Point mutations in an antibody Fv against a halobacterial DUF7508 protein

One arginine stands out at this site, a positive charge on a helical face otherwise rich in glutamate and aspartate. It belongs to the target, a DUF7508 domain-containing protein from Halobacteria. The structures and binding effects below are all computed, not measured, and may be mistaken.

Target sequence: MPLQKPWRDLDRSAVASAPDRPGVYELGDGSGTVLAVDHGVLRDELKTALAYGDGDRVRWTEAHTLEQARELAADHRERLE

Starting Fv: VH: QVQLVESGGGVVQPGRSLRLSCAASGFTFSKDDMHWVRQAPGKGLEWVAVILGSGRLIYSVDSVKGRFTISRDNSKNTLFLQMNSLRAEDTAVYYCAKISYDNEGVNGMDVWGQGTTVTVSS VL: QSVLTQPPSVSAAPGQKVTISCSGSSSNIGEYFVSWYQQLPGTAPKLLIYDDNKRSSGIPDRFSGSKSGTSTTLGITGLQTGDEADYYCGTGENPDTDMVFGGGTKLTVL

Computed backbone of the complex, before any changes:
Amino acid sequence: MPLQKPWRDLDRSAVASAPDRPGVYELGDGSGTVLAVDHGVLRDELKTALAYGDGDRVRWTEAHTLEQARELAADHRERLE
Amino acid sequence: QVQLVESGGGVVQPGRSLRLSCAASGFTFSKDDMHWVRQAPGKGLEWVAVILGSGRLIYSVDSVKGRFTISRDNSKNTLFLQMNSLRAEDTAVYYCAKISYDNEGVNGMDVWGQGTTVTVSS
Amino acid sequence: QSVLTQPPSVSAAPGQKVTISCSGSSSNIGEYFVSWYQQLPGTAPKLLIYDDNKRSSGIPDRFSGSKSGTSTTLGITGLQTGDEADYYCGTGENPDTDMVFGGGTKLTVL
Repeated sequence: MPLQKPWRDLDRSAVASAPDRPGVYELGDGSGTVLAVDHGVLRDELKTALAYGDGDRVRWTEAHTLEQARELAADHRERLE
Repeated sequence: QVQLVESGGGVVQPGRSLRLSCAASGFTFSKDDMHWVRQAPGKGLEWVAVILGSGRLIYSVDSVKGRFTISRDNSKNTLFLQMNSLRAEDTAVYYCAKISYDNEGVNGMDVWGQGTTVTVSS
Repeated sequence: QSVLTQPPSVSAAPGQKVTISCSGSSSNIGEYFVSWYQQLPGTAPKLLIYDDNKRSSGIPDRFSGSKSGTSTTLGITGLQTGDEADYYCGTGENPDTDMVFGGGTKLTVL
């Protein structure tokens, strides 16, 4: 399931806004094409993505648990392929 | 032609069960998340449940948890809603609906069936 | 009642403009794309507006959508008698993938 949310720039402001909670995130290029879908503790994951320069845009949603986040991310990745 | 057609509605007594079906055609059913939305007489739309394309993940509104089960058979392009322990407040028109996930990025329920009516009455 | 609050009814004369409001919270309208639906009497809902402000295919440009913070507005100009319908806002909600709808607004064209 693609996230029904606007993209925002992947920068230090986005990382600061990300909650320290489980979730699913998408990384996109400058045109909004999804480059990657993954899960984890959102602030940690966005810090890592920013540090490695893994995309231009980001969006995320919280999940109740890491297991739920993992399953949501896996389902979305299967549909991208 | 993309189409959703609901069936299985009827009149039943409280505490009984009913199974709704939604036949899908004109798109790759297994790729899309499928939803049930209901509308009580004279009332607004209420989202009921979703099943994701793989069939592994299900979410539902609290008022139906433990009573309603959403499922899909991707080999038959069919969505189901098993409704157990029916109550008078479940009386509604039940719609199946979907968001079309394609490269155009439309984030809204762009395809709806015409609905099937469930009446729970003693 | 409904998580998203809409006025129960609005009315205006043919040719006039009307707006329909929808108020939510930071966990729904504030975070998710909003969609608007038209339901003509006796029919299924039809998507009018998606992604806050984009018109669905075949929807005339006299229908418009806008969002500010946790509120969204459907605008209809050049009202016609065929616009008499119920109108619903819809959006997602954190932390689940749940969908939520407003309570609906009945538009009467006098």

Numbering is sequential along each chain and follows no antibody scheme. The arginine is target Arg79, which in the starting model forms a salt bridge with heavy Asp33. Along the same helix, heavy Ser54 hydrogen bonds to target Asp75, heavy Arg56 pairs with target Glu78, and heavy Leu57 and Tyr59 rest against target Leu72. Light Glu31, Tyr32 and Phe33 cover target Gln4, Lys5 and Pro6 near the N terminus, while CDR-L3 reaches target Thr61 and His64. Each design is built on the current lead and compared with it.

1. Light D98P, in CDR-L3, is predicted to gain affinity over the starting Fv. The aspartate has no stable partner, whereas the proline sits against target Met1. Nearby, light Asp96 gains a hydrogen bond to target Gln68 and light Asn94 loses one to target Thr61. A nonpolar ring is plausibly a better neighbor for methionine than a carboxylate is, and it may also stiffen the loop. This design becomes the current lead.

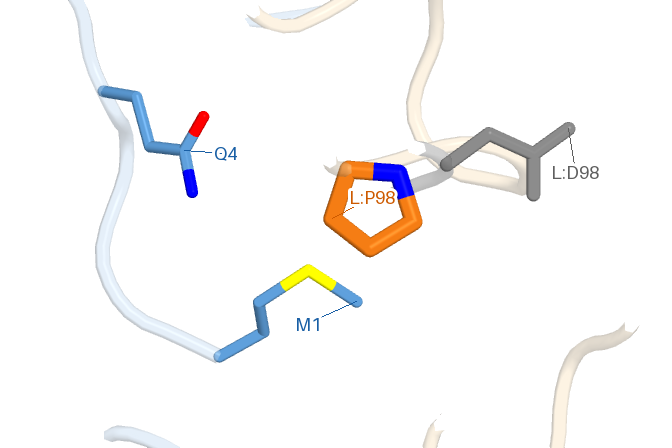
Light D98P with target Met1 and Gln4, the old binder laid onto the new pose, showing the old side chain in gray, the new one in orange and target residues in blue. Throughout, dashed lines are the polar contacts of just the one model drawn; some don't hold up in repeat predictions, and the text doesn't count them.

2. With heavy N103S, in CDR-H3, the Fv is expected to bind much as before. The asparagine only grazes target Thr33, and the serine is just as loosely placed by target Gly32 and Thr33. Light Pro98 slips off target Met1 at no evident cost. The current lead stays.

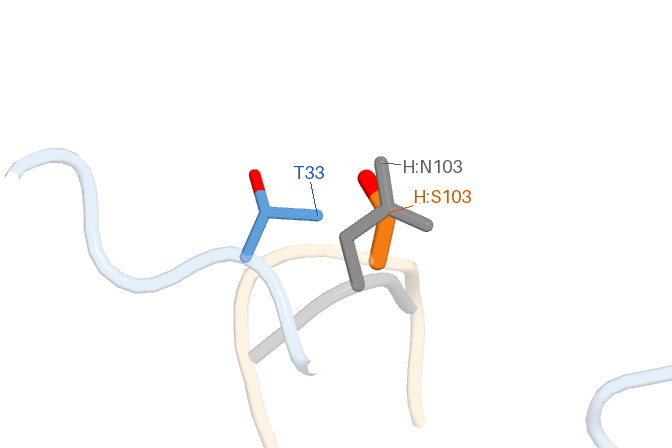
Heavy N103S beside target Thr33.

3. Heavy V106I, also in CDR-H3, likely leaves complex formation about the same in the model. The valine skims target Pro2, Leu3 and Gln4, and the slightly larger isoleucine finds no lasting contact. Neither seems to contribute much, and the valine is kept.

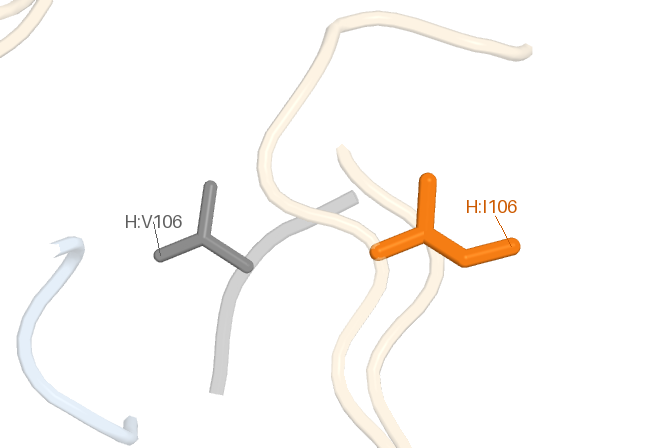
Heavy V106I, the old binder laid onto the new pose, with no target residue near enough to draw.

4. The light E31D design, in CDR-L1, is predicted to roughly keep the affinity of the current lead. Glutamate forms a salt bridge with target Lys5, while aspartate, one methylene shorter, only brushes target Lys5 and Pro6. The direct bridge therefore looks dispensable, at least while a negative charge remains nearby. The mutation is not adopted.

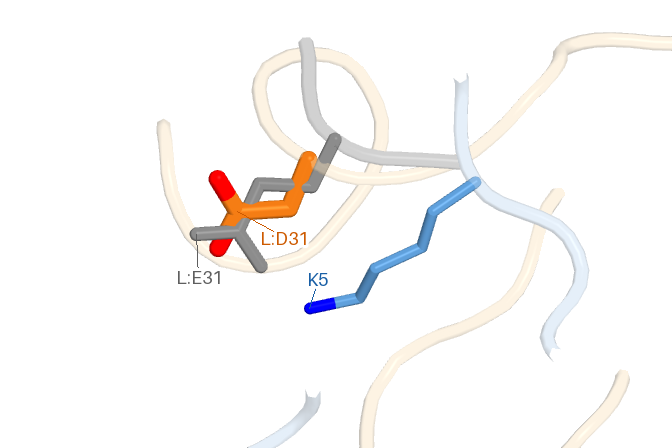
Light E31D beside target Lys5.

5. With heavy N103L, the modelled Fv may well bind just as before. The asparagine's faint contact with target Thr33 becomes an equally faint one with target Gly32, Thr33 and Leu80. Since both a small polar residue and a hydrophobic one make little difference, this CDR-H3 position appears permissive in this background. Asparagine stays.

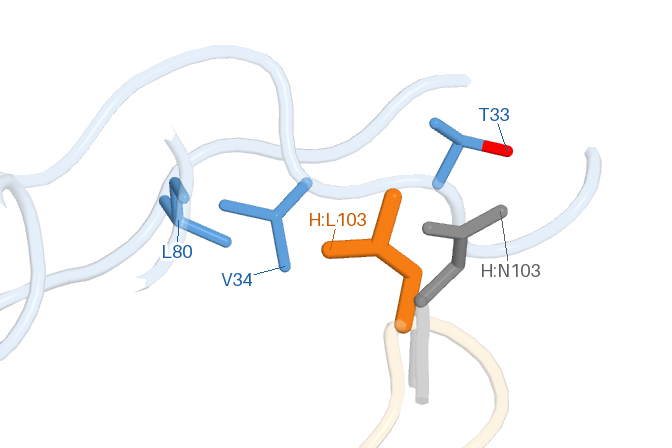
Heavy N103L with target Thr33, Val34 and Leu80.

6. Heavy E104Y, next along CDR-H3, is computed to leave complex formation essentially unaffected. The glutamate has no consistent target contact, and the tyrosine just reaches the target loop at Ser31, Gly32 and Thr33. The ring probably buries too little surface to matter, and the current lead is unchanged.

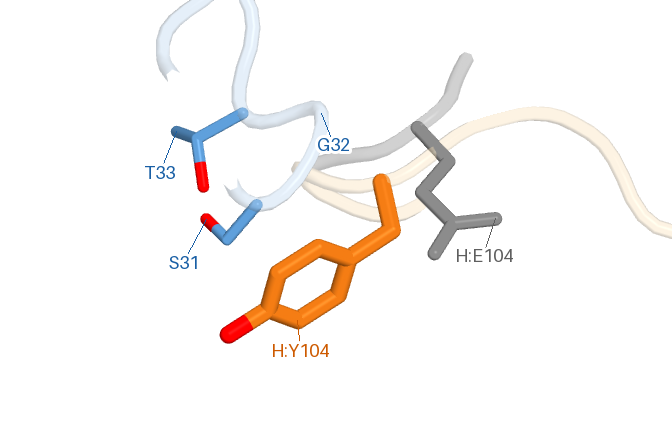
Heavy E104Y with target Ser31, Gly32 and Thr33.

7. The light E31F design is predicted to lose a great deal of affinity. Phenylalanine cannot form the salt bridge to target Lys5, but the complex is too uncertain to show what it does instead. Aspartate gives up that bridge harmlessly, so the likelier culprits are loss of the charge itself or a bulky ring in a polar spot. The mutation is dropped.

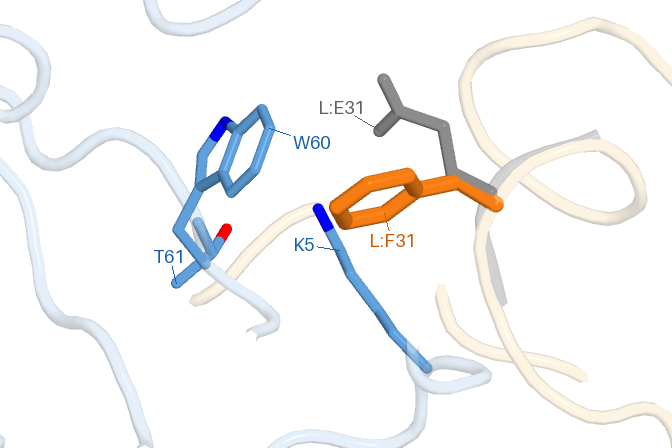
Light E31F laid onto the earlier design's pose, with target Lys5, Trp60 and Thr61.

8. With light P95R, in CDR-L3, the Fv is expected to bind less avidly. The proline lightly touches target Thr61, Glu62, Ala63 and Leu72. The arginine lies along target Glu62, Ala63 and His64 and hydrogen bonds to that histidine, so the contacts do not explain the loss. Perhaps the proline holds the loop in a useful shape. It stays in place.

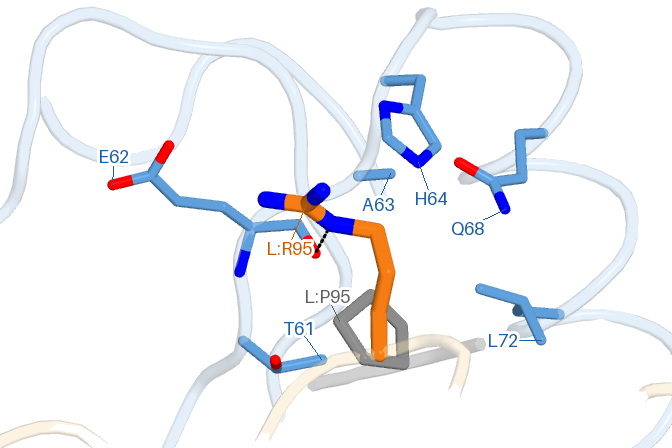
Light P95R with target Thr61, Glu62, Ala63, His64, Gln68 and Leu72.

9. Heavy Y59Q, in CDR-H2, likely disfavors complex formation in the model. The tyrosine grazes target Gln68 and Leu72, and glutamine retains only the former. Three more distant contacts also go: light Tyr32 with target Gln4, light Asp96 with target Gln68, and light Pro98 with target Met1. The ring may help seat the neighboring loops despite its slight direct contact, and it is retained.

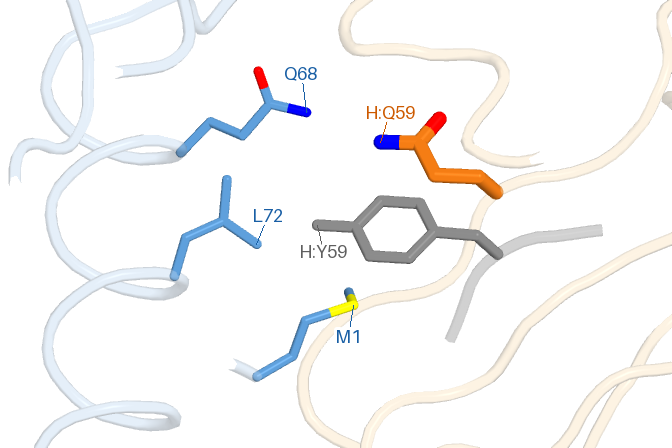
Heavy Y59Q with target Met1, Gln68 and Leu72.

10. The light F33Q design, in CDR-L1, is predicted to lose affinity. Both residues make a backbone-to-backbone hydrogen bond with target Gln4 and lie against target Gln4, Lys5 and Pro6. Glutamine even adds a hydrogen bond to the target Lys5 backbone, though light Pro98 leaves target Met1. Aromatic rings pack well against proline, and a flexible amide that must shed water is probably a poor substitute. Phenylalanine stays.

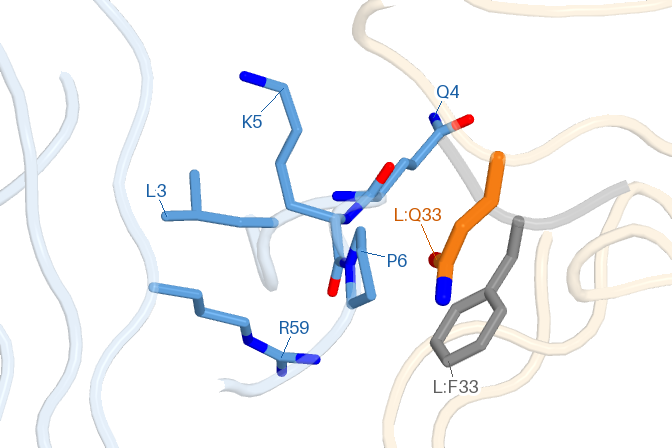
Light F33Q with target Leu3, Gln4, Lys5, Pro6 and Arg59.

11. With heavy Y59H and light Y32R together, the Fv is expected to bind far less avidly. In the current lead, heavy Tyr59 skims target Gln68 and Leu72, while light Tyr32 covers target Gln4 and Lys5 and hydrogen bonds to target Thr61. The double mutant cannot be placed reliably on the target. An arginine beside target Lys5 could be repelled, but the damage cannot be assigned to either mutation. Both are dropped.

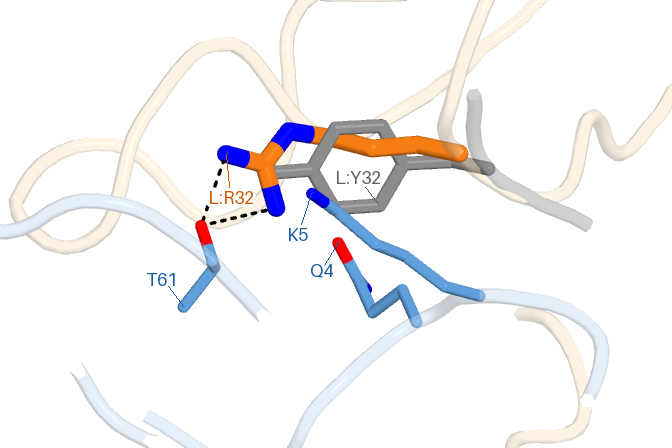
Light Y32R with target Gln4, Lys5 and Thr61.

12. Heavy G105Y, in CDR-H3, likely makes little difference to predicted complex formation. Glycine has no stable contact, whereas tyrosine settles against target Met1 and Pro2. Heavy Tyr101 also meets target Met1, but light Pro98 loses it. This looks like one set of contacts traded for another, and the glycine is kept.

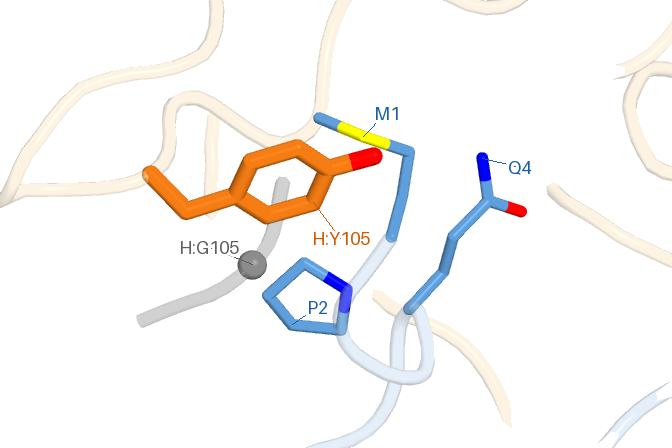
Heavy G105Y with target Met1, Pro2 and Gln4, the old binder laid onto the new pose.

13. The light Y32L design is computed to lose affinity. Leucine still lies against target Lys5 but gives up the tyrosine's packing with target Gln4 and its hydrogen bond to target Thr61. Hydrophobicity alone seems insufficient at this CDR-L1 position, where a broad ring with a polar tip reaches more of the target. The current lead stands.

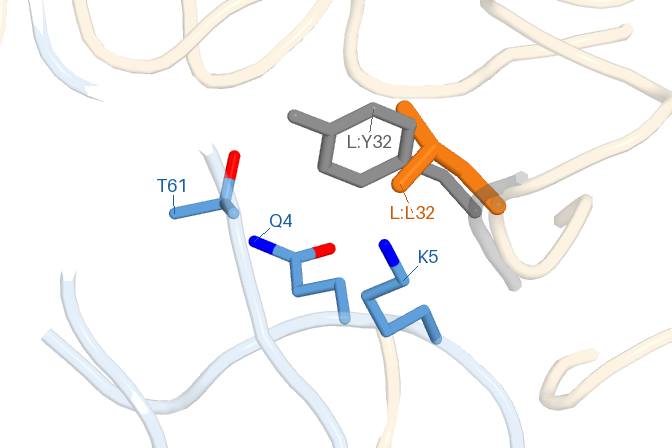
Light Y32L with target Gln4, Lys5 and Thr61.

14. With heavy D33G, in CDR-H1, the modelled Fv may well bind less avidly. The aspartate bridges to target Arg79 while sitting close to the like charge of target Asp75. Glycine removes that repulsion but hardly reaches the arginine. The lost bridge apparently outweighs both this relief and a new salt bridge from heavy Arg56 to target Glu71. Aspartate stays.

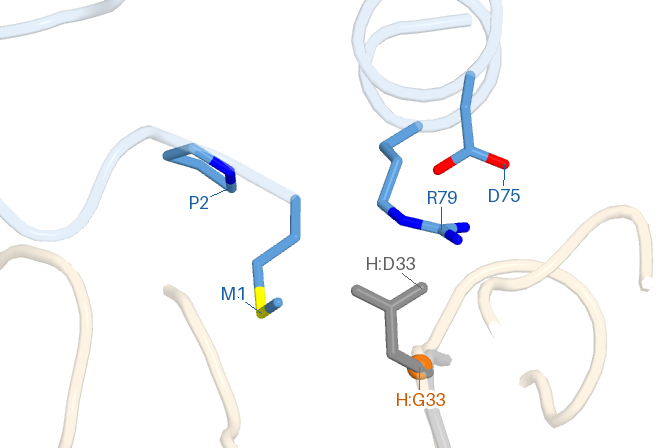
Heavy D33G with target Met1, Pro2, Asp75 and Arg79.

15. Light F33P is predicted to disfavor complex formation. Proline, which has no backbone NH, still touches target Gln4 but loses the backbone hydrogen bond to it, along with the packing against target Lys5 and Pro6. Heavy Ser54 gains a backbone hydrogen bond to target Asp75, and heavy Tyr101 replaces light Pro98 at target Met1. Taken with the glutamine result, this suggests that the ring itself matters. The mutation is dropped.

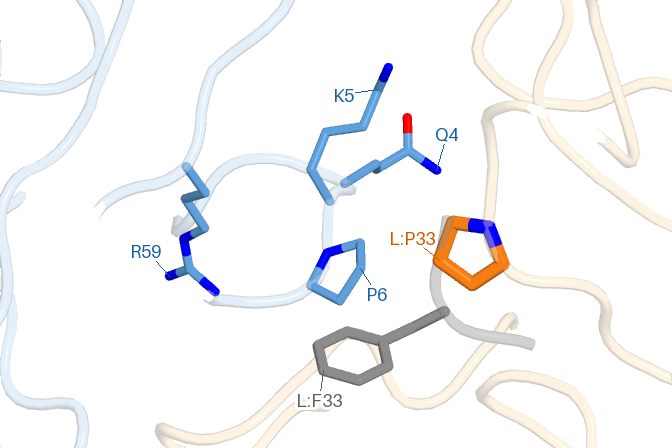
Light F33P with target Gln4, Lys5, Pro6 and Arg59.

16. The heavy I99T design, at the start of CDR-H3, is predicted to gain affinity. Isoleucine only brushes target Gln4, and threonine has no persistent target contact in this model. Elsewhere, light Asp96 packs against target His64 and gives up its hydrogen bond to target Gln68. These contacts do not explain the gain, though a smaller residue might let the loop settle differently. This becomes the current lead, carrying light D98P as well.

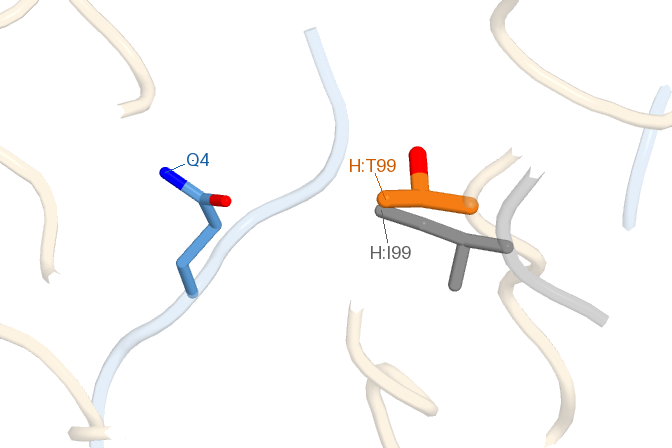
Heavy I99T beside target Gln4.

17. With heavy L57I in CDR-H2 and heavy D102G in CDR-H3, the Fv is expected to bind far more avidly. The leucine lies on target Glu71 and Leu72, whereas the isoleucine covers target Leu72 and Asp75. Heavy position 102 only grazes target Leu80 either way. Heavy His35 now meets target Met1, heavy Ser54 packs against target Asp75, and the heavy Lys31 backbone hydrogen bonds to target Arg79. Heavy Asp33 no longer crowds target Asp75, although target Gln4 loses its packing with light Tyr32 and a backbone hydrogen bond with light Pro98. Isoleucine may fit the helix better, and glycine may free the loop while removing a negative charge near an acidic surface, but neither is tested alone. Both are carried forward.

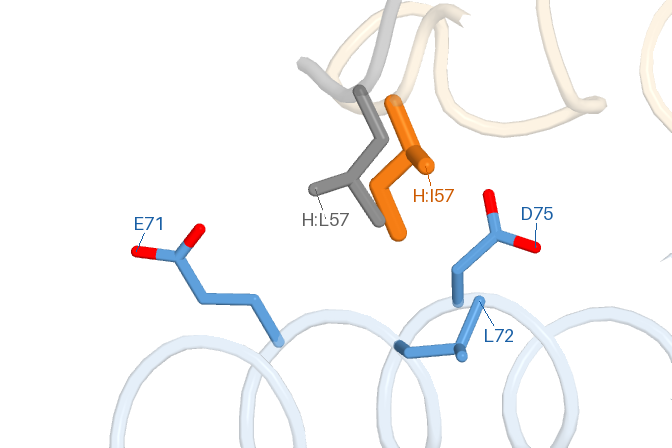
Heavy L57I with target Glu71, Leu72 and Asp75.

Design 17 is the best overall, with far stronger predicted binding than the starting Fv and a confidently modelled interface. It combines light D98P with heavy L57I, I99T and D102G.

Final Fv: VH: QVQLVESGGGVVQPGRSLRLSCAASGFTFSKDDMHWVRQAPGKGLEWVAVILGSGRIIYSVDSVKGRFTISRDNSKNTLFLQMNSLRAEDTAVYYCAKTSYGNEGVNGMDVWGQGTTVTVSS VL: QSVLTQPPSVSAAPGQKVTISCSGSSSNIGEYFVSWYQQLPGTAPKLLIYDDNKRSSGIPDRFSGSKSGTSTTLGITGLQTGDEADYYCGTGENPDTPMVFGGGTKLTVL

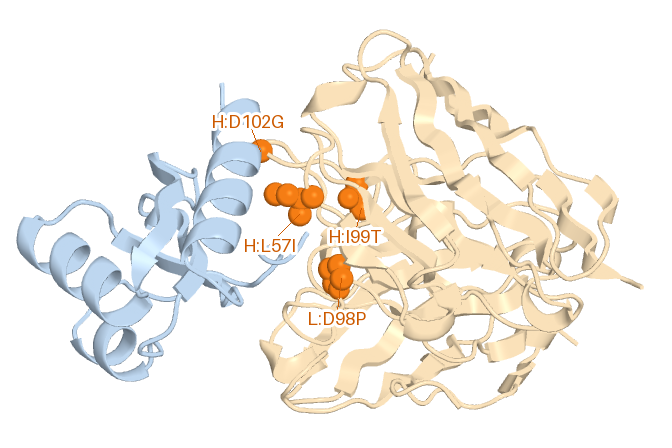
The whole final complex, with the target in pale blue, the Fv in pale orange and the side chains that differ from the start as orange spheres.

For this target, the predictions favor a binder that holds the N terminus and the helix at once. In the final model, target Met1 sits in a largely nonpolar pocket formed by heavy His35, Val50, Leu52 and Thr99 with light Pro98 and Met99. The target stretch from Gln4 to Pro6 favors aromatic residues at light 32 and 33, with backbone pairing at the latter, and an acidic residue of either length at light 31.

On the helix, the predictions favor an aspartate at heavy 33 facing target Arg79, and isoleucine at heavy 57 in combination with glycine at heavy 102. Heavy Ser54 bonds to target Asp75, heavy Arg56 pairs with target Glu78, and heavy Tyr101 lies against target His76, Arg79 and Leu80 while bonding to target Glu26, though no mutation tests these three positions.

The models also favor keeping heavy Tyr59 and light Pro95, however modest their direct contacts look. They argue against a bulky hydrophobe at light 31, against replacing the CDR-L1 rings, and against assuming that an extra hydrogen bond means tighter binding. The substitutions tried at heavy 103 through 106 are tolerated but bring no predicted gain.